# Exploring swaps in a nanobody against arsenate reductase

The starting design is a 113-residue nanobody modelled against a mostly helical surface of arsenate reductase from Actinocatenispora sera.

Target: MTSWVPGACTLPTVDQPLRQAEFDDVFAESGRCVERTADTAVRVEFEPAAAVAARLADLAMRECSCCSFFGFTLRMSDGRLLLDVEVPAAHLPVLDALAARATSAIPGARA

Starting design: DVQLVESGGGLVQPGGSLRLSCAASESGVKIRAAAWYRQGPGEQRELVAVINLASDTFYADSVKGRFTISRDNAKNMVYLLMSNLRPEDTAVYYCNRHTNAPWGQGTQVTVSS

Backbone model:
Amino acid sequence: MTSWVPGACTLPTVDQPLRQAEFDDVFAESGRCVERTADTAVRVEFEPAAAVAARLADLAMRECSCCSFFGFTLRMSDGRLLLDVEVPAAHLPVLDALAARATSAIPGARA
Amino acid sequence: DVQLVESGGGLVQPGGSLRLSCAASESGVKIRAAAWYRQGPGEQRELVAVINLASDTFYADSVKGRFTISRDNAKNMVYLLMSNLRPEDTAVYYCNRHTNAPWGQGTQVTVSS
């Protein structure tokens, strides 16, 4: 199972499995597709529901608090809900792992 | 943020079994990913087990093969079945549904001969 929590993150080890499960659940329950938008950026589209947007905002804020190299942008426009995830080039393996988990969890995603 | 309520703790002899339960304190709150933690006397809180909505699981090495985390989505419940209990399993057990959620009161498990 691919994990994206490297030594550069400050998330306590005991919290890592639950945090990963939280992301897996939002991907599996509400994710629609994953796209690599640049070498250092991934976009995940979600069901455009208020509760989903609230969960994404909370989860993204908690993740970037401990792994400050993440850039999260939540876009709500044109009836779509999009989460853009960016990292510096030095952290590409982290982005790759996150993208792989999203792809694995989202039903019918580019498998 | 909705607090989870732990129950099912008690006093048990070594080698015994207990099943802990975790429920939402309010109706209408779906438990998704959830984890059991424990804190022994004078110790730091440690992870015991995690379950996600699809019932994928993770266990701490100290409890693998003895503890089973499970869920009943129809009842909105998460459980921890503890078997072959040892004195070092004595702790207050907590369940939580995300890393920043408030902790409940926990449920005491005491393993003593």

Every structure and binding verdict here is computed rather than measured. Numbering runs sequentially along each chain, not by an antibody scheme, and residues belong to the binder unless marked as the target's.

Ala35, Tyr37, Leu47, Val50 and Phe58 cover a hydrophobic patch formed by target Val14, Pro17 and Leu18. In CDR1, Lys30 and Arg32 form salt bridges with target Glu29. The backbones of Ala33 and Leu53 hydrogen-bond to target Asp25, while CDR3 meets target Arg19, Glu22 and Arg62. This is the first working design.

## p.Ala33Arg

Ala33 in CDR1 rests against target Ala21 and Glu22. With arginine here, is binding stronger or weaker?

Prediction: Much weaker. No reliable pose emerges, probably because a long side chain cannot fit where a methyl group meets the helix.

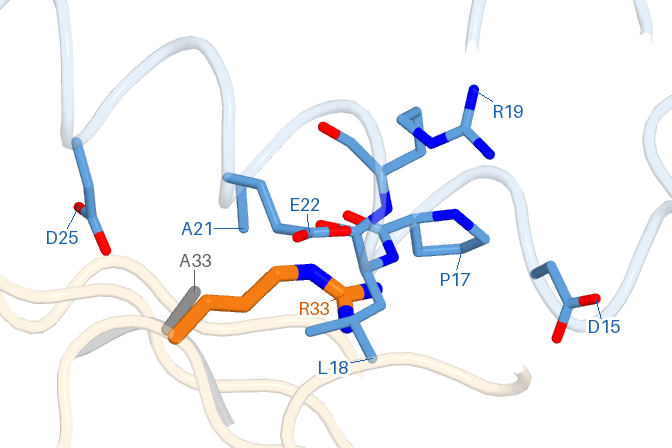
The p.Ala33Arg swap overlaid on the earlier pose, with the old side chain gray, the new one orange and target residues, including Ala21, Glu22 and Asp25, blue. These views use one predicted model apiece and draw its polar contacts as dashes; some don't hold up in repeat predictions, and the text doesn't count them.

## p.Arg32Tyr and p.His98Thr

Arg32 touches target Glu29 and Arg55, and His98 in CDR3 touches target Glu22 and Arg62. Do tyrosine and threonine make a tighter or looser binder than the working design?

Prediction: Far looser, with no convincing placement. Losing the Arg32 salt bridge may contribute, but either swap could be responsible.

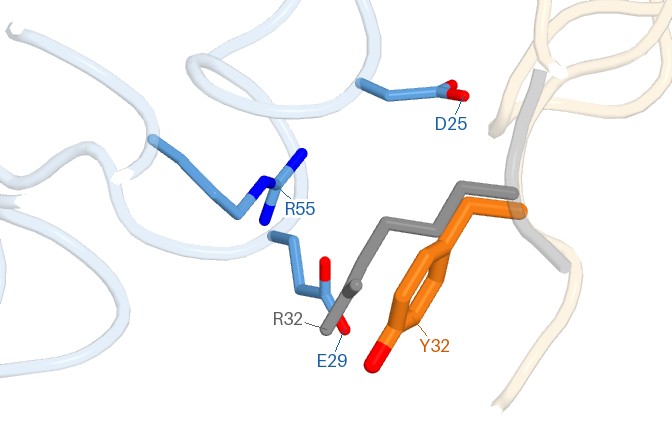
The p.Arg32Tyr swap overlaid on the earlier pose, with target Asp25, Glu29 and Arg55.

## p.Ala33Tyr

An aromatic ring replaces the methyl group beside target Ala21 and Glu22. What does that do to affinity?

Prediction: Lowers it sharply, leaving the pose uncertain. Neutral tyrosine fares like charged arginine, which suggests that size is the problem.

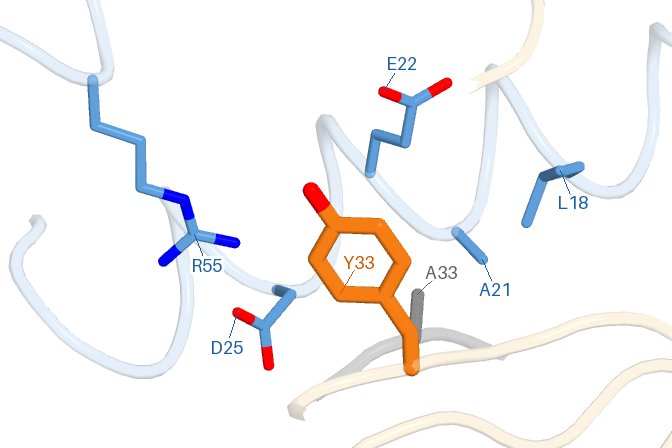
The p.Ala33Tyr swap with target Leu18, Ala21, Glu22 and Asp25.

## p.Ala35Leu and p.Asn100Phe

Ala35 in CDR1 contacts target Leu18, and Asn100 in CDR3 contacts target Arg62. Do larger hydrophobic residues at both sites improve binding?

Prediction: No, they make it much worse. The complex has no dependable arrangement. Crowding is plausible, though it cannot be assigned to either site.

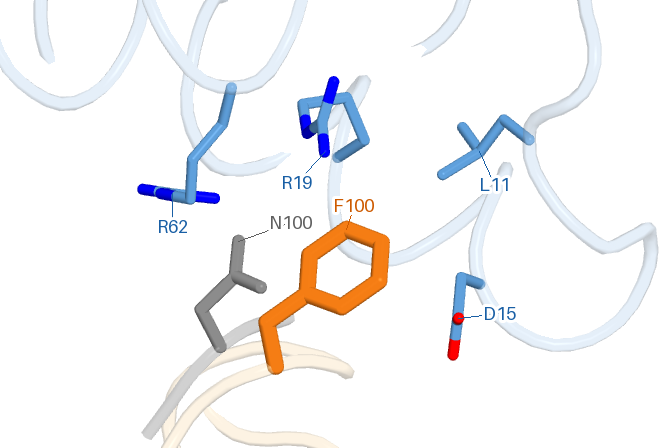
The p.Asn100Phe swap overlaid on the earlier pose, with target Leu11, Asp15, Arg19 and Arg62.

## p.Asn96Asp

Asn96 in CDR3 only grazes target Leu18. With a similarly shaped acid here, is binding stronger or weaker?

Prediction: Neither; about equal. Asp96 remains marginal. Arg45 gains a salt bridge to target Asp15, and His98 gains contact with target Leu18 and a backbone hydrogen bond to target Arg62, which Asn100 stops touching. These shifts bring no clear benefit, so the starting design stays.

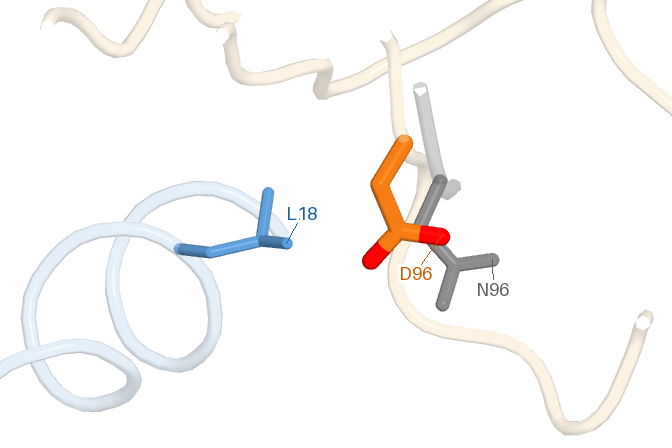
The p.Asn96Asp swap with target Leu18.

## p.Arg32Asp and p.His98Met

Arg32 pairs with target Glu29, while His98 lies against target Glu22 and Arg62. With aspartate and methionine in their places, is the binder tighter or looser?

Prediction: Far looser, without a trustworthy pose. Asp32 might repel target Glu29, but the loss of His98 again clouds the cause.

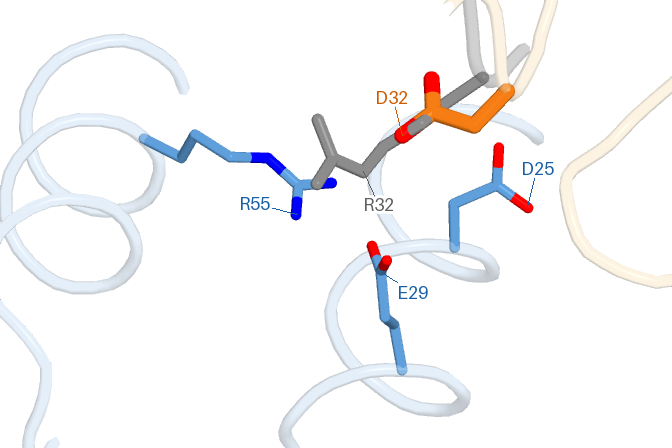
The p.Arg32Asp swap overlaid on the earlier pose, with target Asp25, Glu29 and Arg55.

## p.Ala34Val and p.Ala54Arg

Ala34 in CDR1 hardly reaches target Leu18, and Ala54 in CDR2 just brushes target Asp25. What do valine and arginine do to affinity?

Prediction: They raise it, and both enter the working design. Val34 stays peripheral, while Arg54 reaches target Ala28 and Ala105. Ala33 loses contact with target Glu22. Arginine's added packing is a likely explanation, although the swaps are not separated.

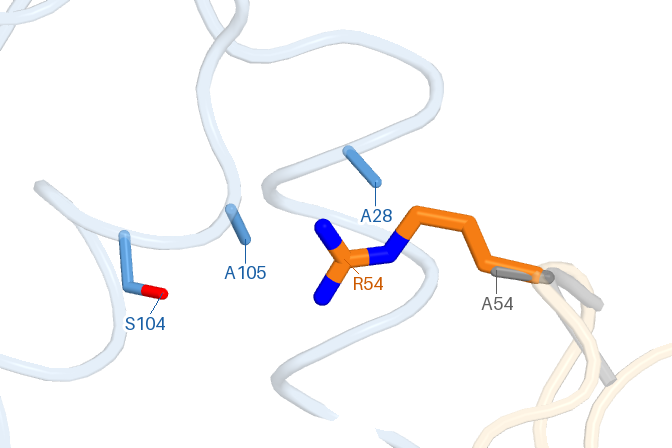
The p.Ala54Arg swap with target Ala28, Ser104 and Ala105.

## p.Arg32Asn

Arg32 forms its salt bridge with target Glu29 close to another positive charge, target Arg55. Does neutral asparagine improve binding?

Prediction: No, it makes binding worse. Asn32 touches target Asp25 and hydrogen-bonds to target Glu29. Arginine's salt bridge and packing apparently outweigh the nearby repulsion.

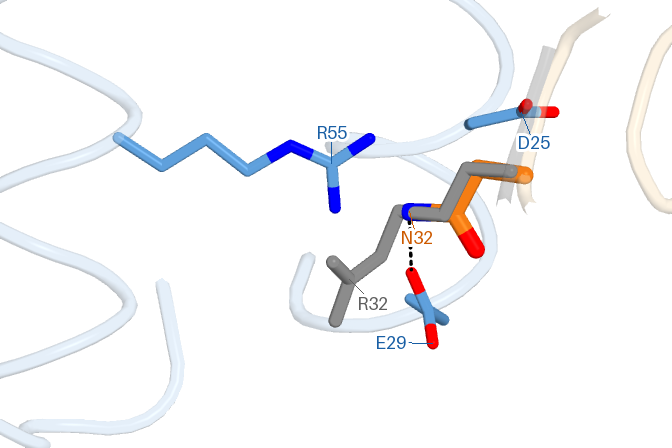
The p.Arg32Asn swap with target Asp25, Glu29 and Arg55.

## p.Asn52Thr and p.Leu53Tyr

In CDR2, Asn52 touches target Ala21, while Leu53 touches target Glu29 and bonds through its backbone to target Asp25. With threonine and tyrosine, is binding stronger or weaker?

Prediction: Neither; about equal, so the pair is not kept. The new residues preserve those contacts, which may explain the tolerance, although Leu47 loses target Val14 and Arg54 loses target Ala105.

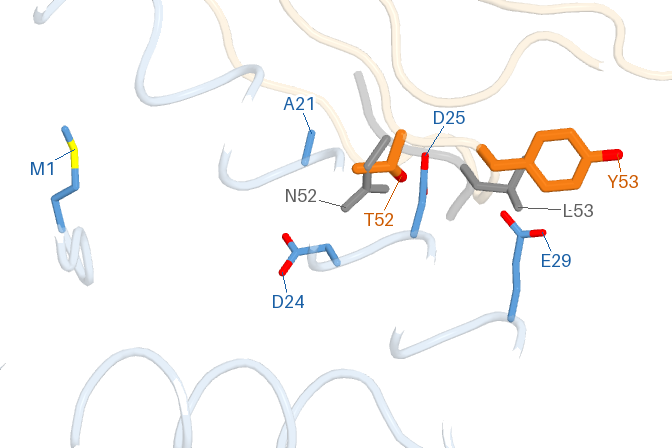
The p.Asn52Thr and p.Leu53Tyr swaps with target Ala21, Asp24, Asp25 and Glu29.

## p.Ala33Glu

Ala33 now sits against target Ala21, its backbone still bonded to target Asp25. Does glutamate make a tighter or looser binder?

Prediction: Far looser, with no settled pose. Nearby target acids could repel it, but positive, neutral and negative replacements all fare badly, so limited room is the simpler explanation.

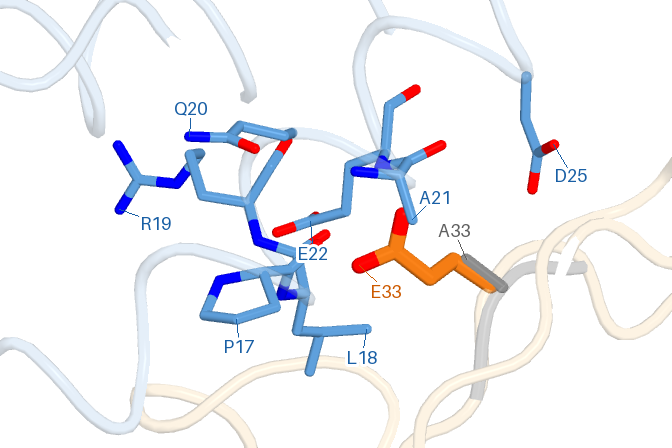
The p.Ala33Glu swap overlaid on the earlier pose, with target Ala21, Glu22 and Asp25.

## p.Asn52Val

Asn52 presents a polar amide beside target Ala21. Does hydrophobic valine improve binding?

Prediction: No, binding worsens. Val52 still touches target Ala21, while Arg54 trades contact with target Ala105 for a hydrogen bond to the backbone of target Ala28. These contacts give no clear cause. Since threonine is tolerated alongside Tyr53, position 52 may prefer a polar group.

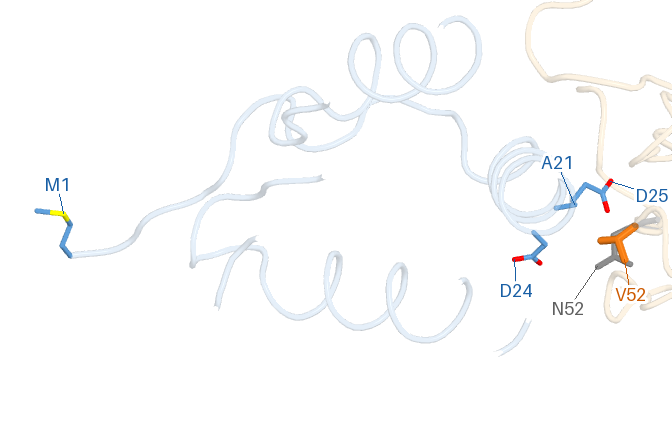
The p.Asn52Val swap with target Met1, Ala21, Asp24 and Asp25.

## p.Arg32Tyr and p.Ala33Thr

Arg32 contacts target Glu29 and Arg55, and Ala33 contacts target Ala21 and Asp25. Does swapping these neighbors for tyrosine and threonine improve binding?

Prediction: No, it becomes much worse, and no reliable pose appears. A lost salt bridge and crowding at position 33 could both contribute.

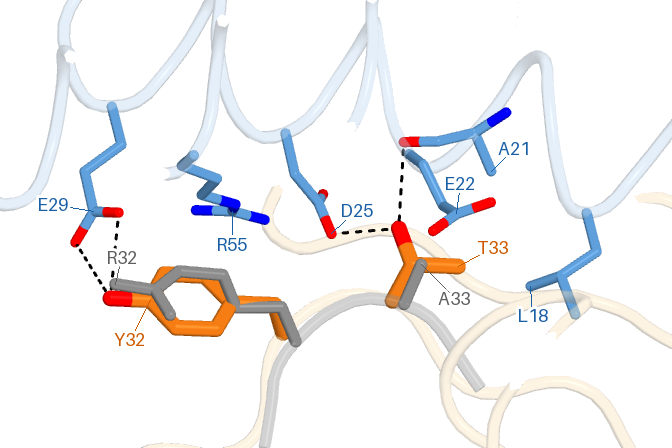
The p.Arg32Tyr and p.Ala33Thr swaps with target Ala21, Asp25, Glu29 and Arg55.

## p.Lys30Thr and p.Arg54Gly

Lys30 pairs with target Glu29, and Arg54 lies against target Ala28 and Ala105. With threonine and glycine, is binding stronger or weaker?

Prediction: Weaker. Thr30 has no lasting contact, Gly54 only skims target Asp25, and Thr99 loses its packing against target Arg19. Removing both reach and positive charge near an acidic surface probably explains the decline.

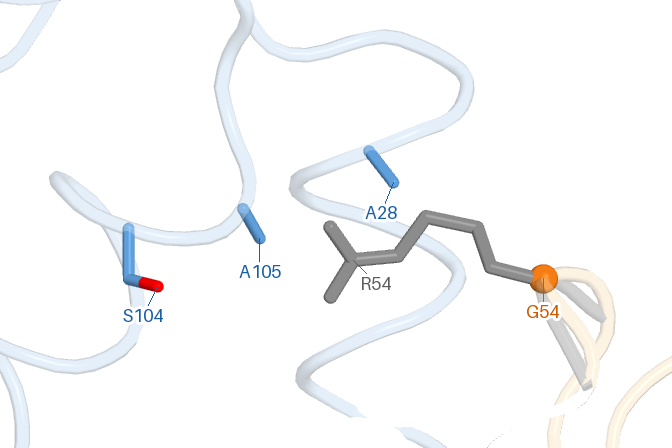
The p.Arg54Gly swap with target Ala28, Ser104 and Ala105.

## p.Thr99Glu

Thr99 in CDR3 touches target Leu11, Asp15, Leu18 and Arg19, hydrogen-bonding to the last. Does glutamate make a tighter or looser binder than the working design?

Prediction: Tighter, and the swap is kept. Glu99 forms salt bridges with target Arg19 and Arg62 while still touching target Leu11 and Asp15. The bridges appear to outweigh the nearby negative charge of target Glu22 and some losses, including Tyr37's bond to the backbone of target Val14 and Asn100's contact with target Arg62.

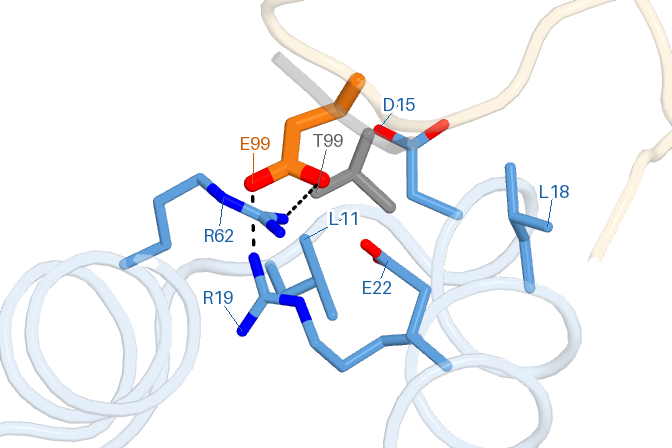
The p.Thr99Glu swap with target Leu11, Asp15, Arg19, Glu22 and Arg62.

## p.Arg32Lys and p.Leu53Tyr

Arg32 pairs with target Glu29 and leans on target Arg55, while Leu53 contacts target Asp25 and Glu29. What do lysine and tyrosine do to affinity?

Prediction: They lower it. Lys32 retains the salt bridge but loses the packing against target Arg55, and Tyr53 keeps only its backbone bond to target Asp25. Lys30's bridge to target Glu29 and an Asn52 hydrogen bond to target Asp24 also disappear. Conserving charge seems insufficient to preserve this network, though either swap could disturb it.

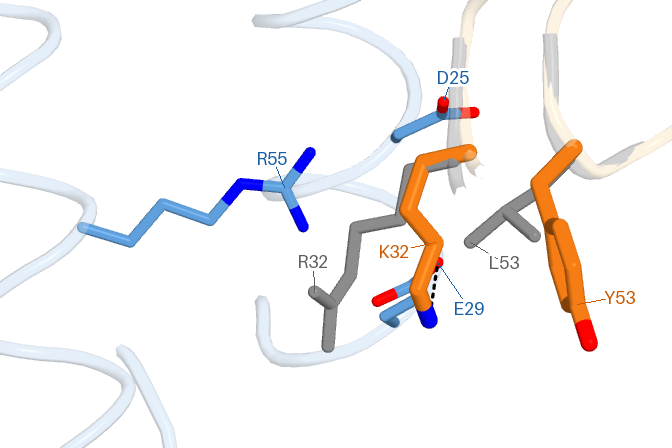
The p.Arg32Lys and p.Leu53Tyr swaps with target Asp25, Glu29 and Arg55.

## p.Val50Tyr

Val50 in CDR2 nestles against target Pro17 and Leu18. Does tyrosine improve binding?

Prediction: No, it makes binding far worse. The binder cannot be placed with confidence, probably because the ring overfills an already snug patch.

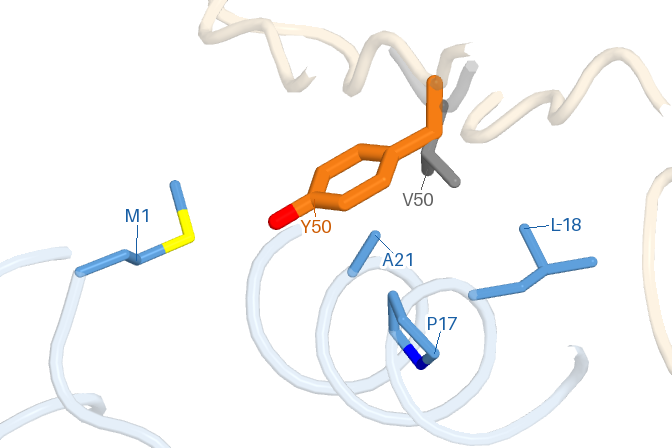
The p.Val50Tyr swap with target Met1, Pro17, Leu18 and Ala21.

## p.Gly28Ser and p.Arg97Tyr

Gly28 in CDR1 has no persistent target contact, and Arg97 in CDR3 only brushes target Leu18 and Glu22. With serine and tyrosine, is binding stronger or weaker?

Prediction: Stronger, and both are kept. Neither gains contacts of its own, so direct interactions do not explain the result. Elsewhere, Arg32 gains packing against target Glu29, Asp56 meets target Met1, and His98 hydrogen-bonds to target Asp58, while Glu99 loses target Leu11. Either swap may act by adjusting loop shape.

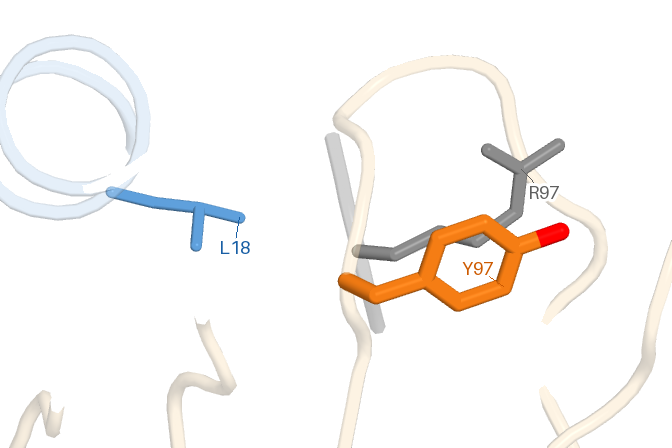
The p.Arg97Tyr swap with target Leu18.

## The resulting design

The best design carries p.Gly28Ser, p.Ala34Val, p.Ala54Arg, p.Arg97Tyr and p.Thr99Glu. It is predicted to bind far better than the start, with a confidently modelled interface.

Final design: DVQLVESGGGLVQPGGSLRLSCAASESSVKIRAVAWYRQGPGEQRELVAVINLRSDTFYADSVKGRFTISRDNAKNMVYLLMSNLRPEDTAVYYCNYHENAPWGQGTQVTVSS

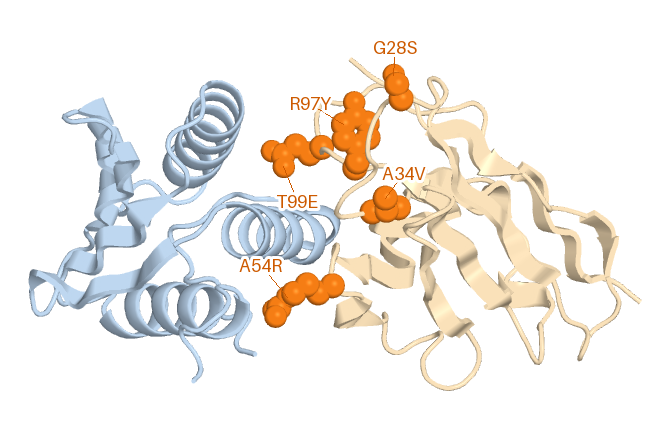
The final complex, with the target pale blue, the binder pale orange and side chains that differ from the start as orange spheres.

## What this target wants

The predictions favor a close fit with complementary charges around it. Compact Ala33 and Val50 sit against target Ala21, Pro17 and Leu18, with Ala35, Tyr37, Leu47 and Phe58 completing the hydrophobic face. The backbones at positions 33 and 53 hold target Asp25.

Around that core, they favor positive Lys30 and Arg32 facing target Glu29, negative Glu99 between target Arg19 and Arg62, and polar Asn52 near target Asp24. His98 supplies hydrogen bonds to target Asp58 and Arg62. The long Arg54 is favored together with Val34, and Ser28 together with Tyr97, although individual credit is unresolved.

The predictions argue against bulky residues at 33 or 50, removing the positive charge at 32, and valine at 52. Paired swaps also suggest caution about enlarging positions 35 and 100 or replacing Lys30 or His98.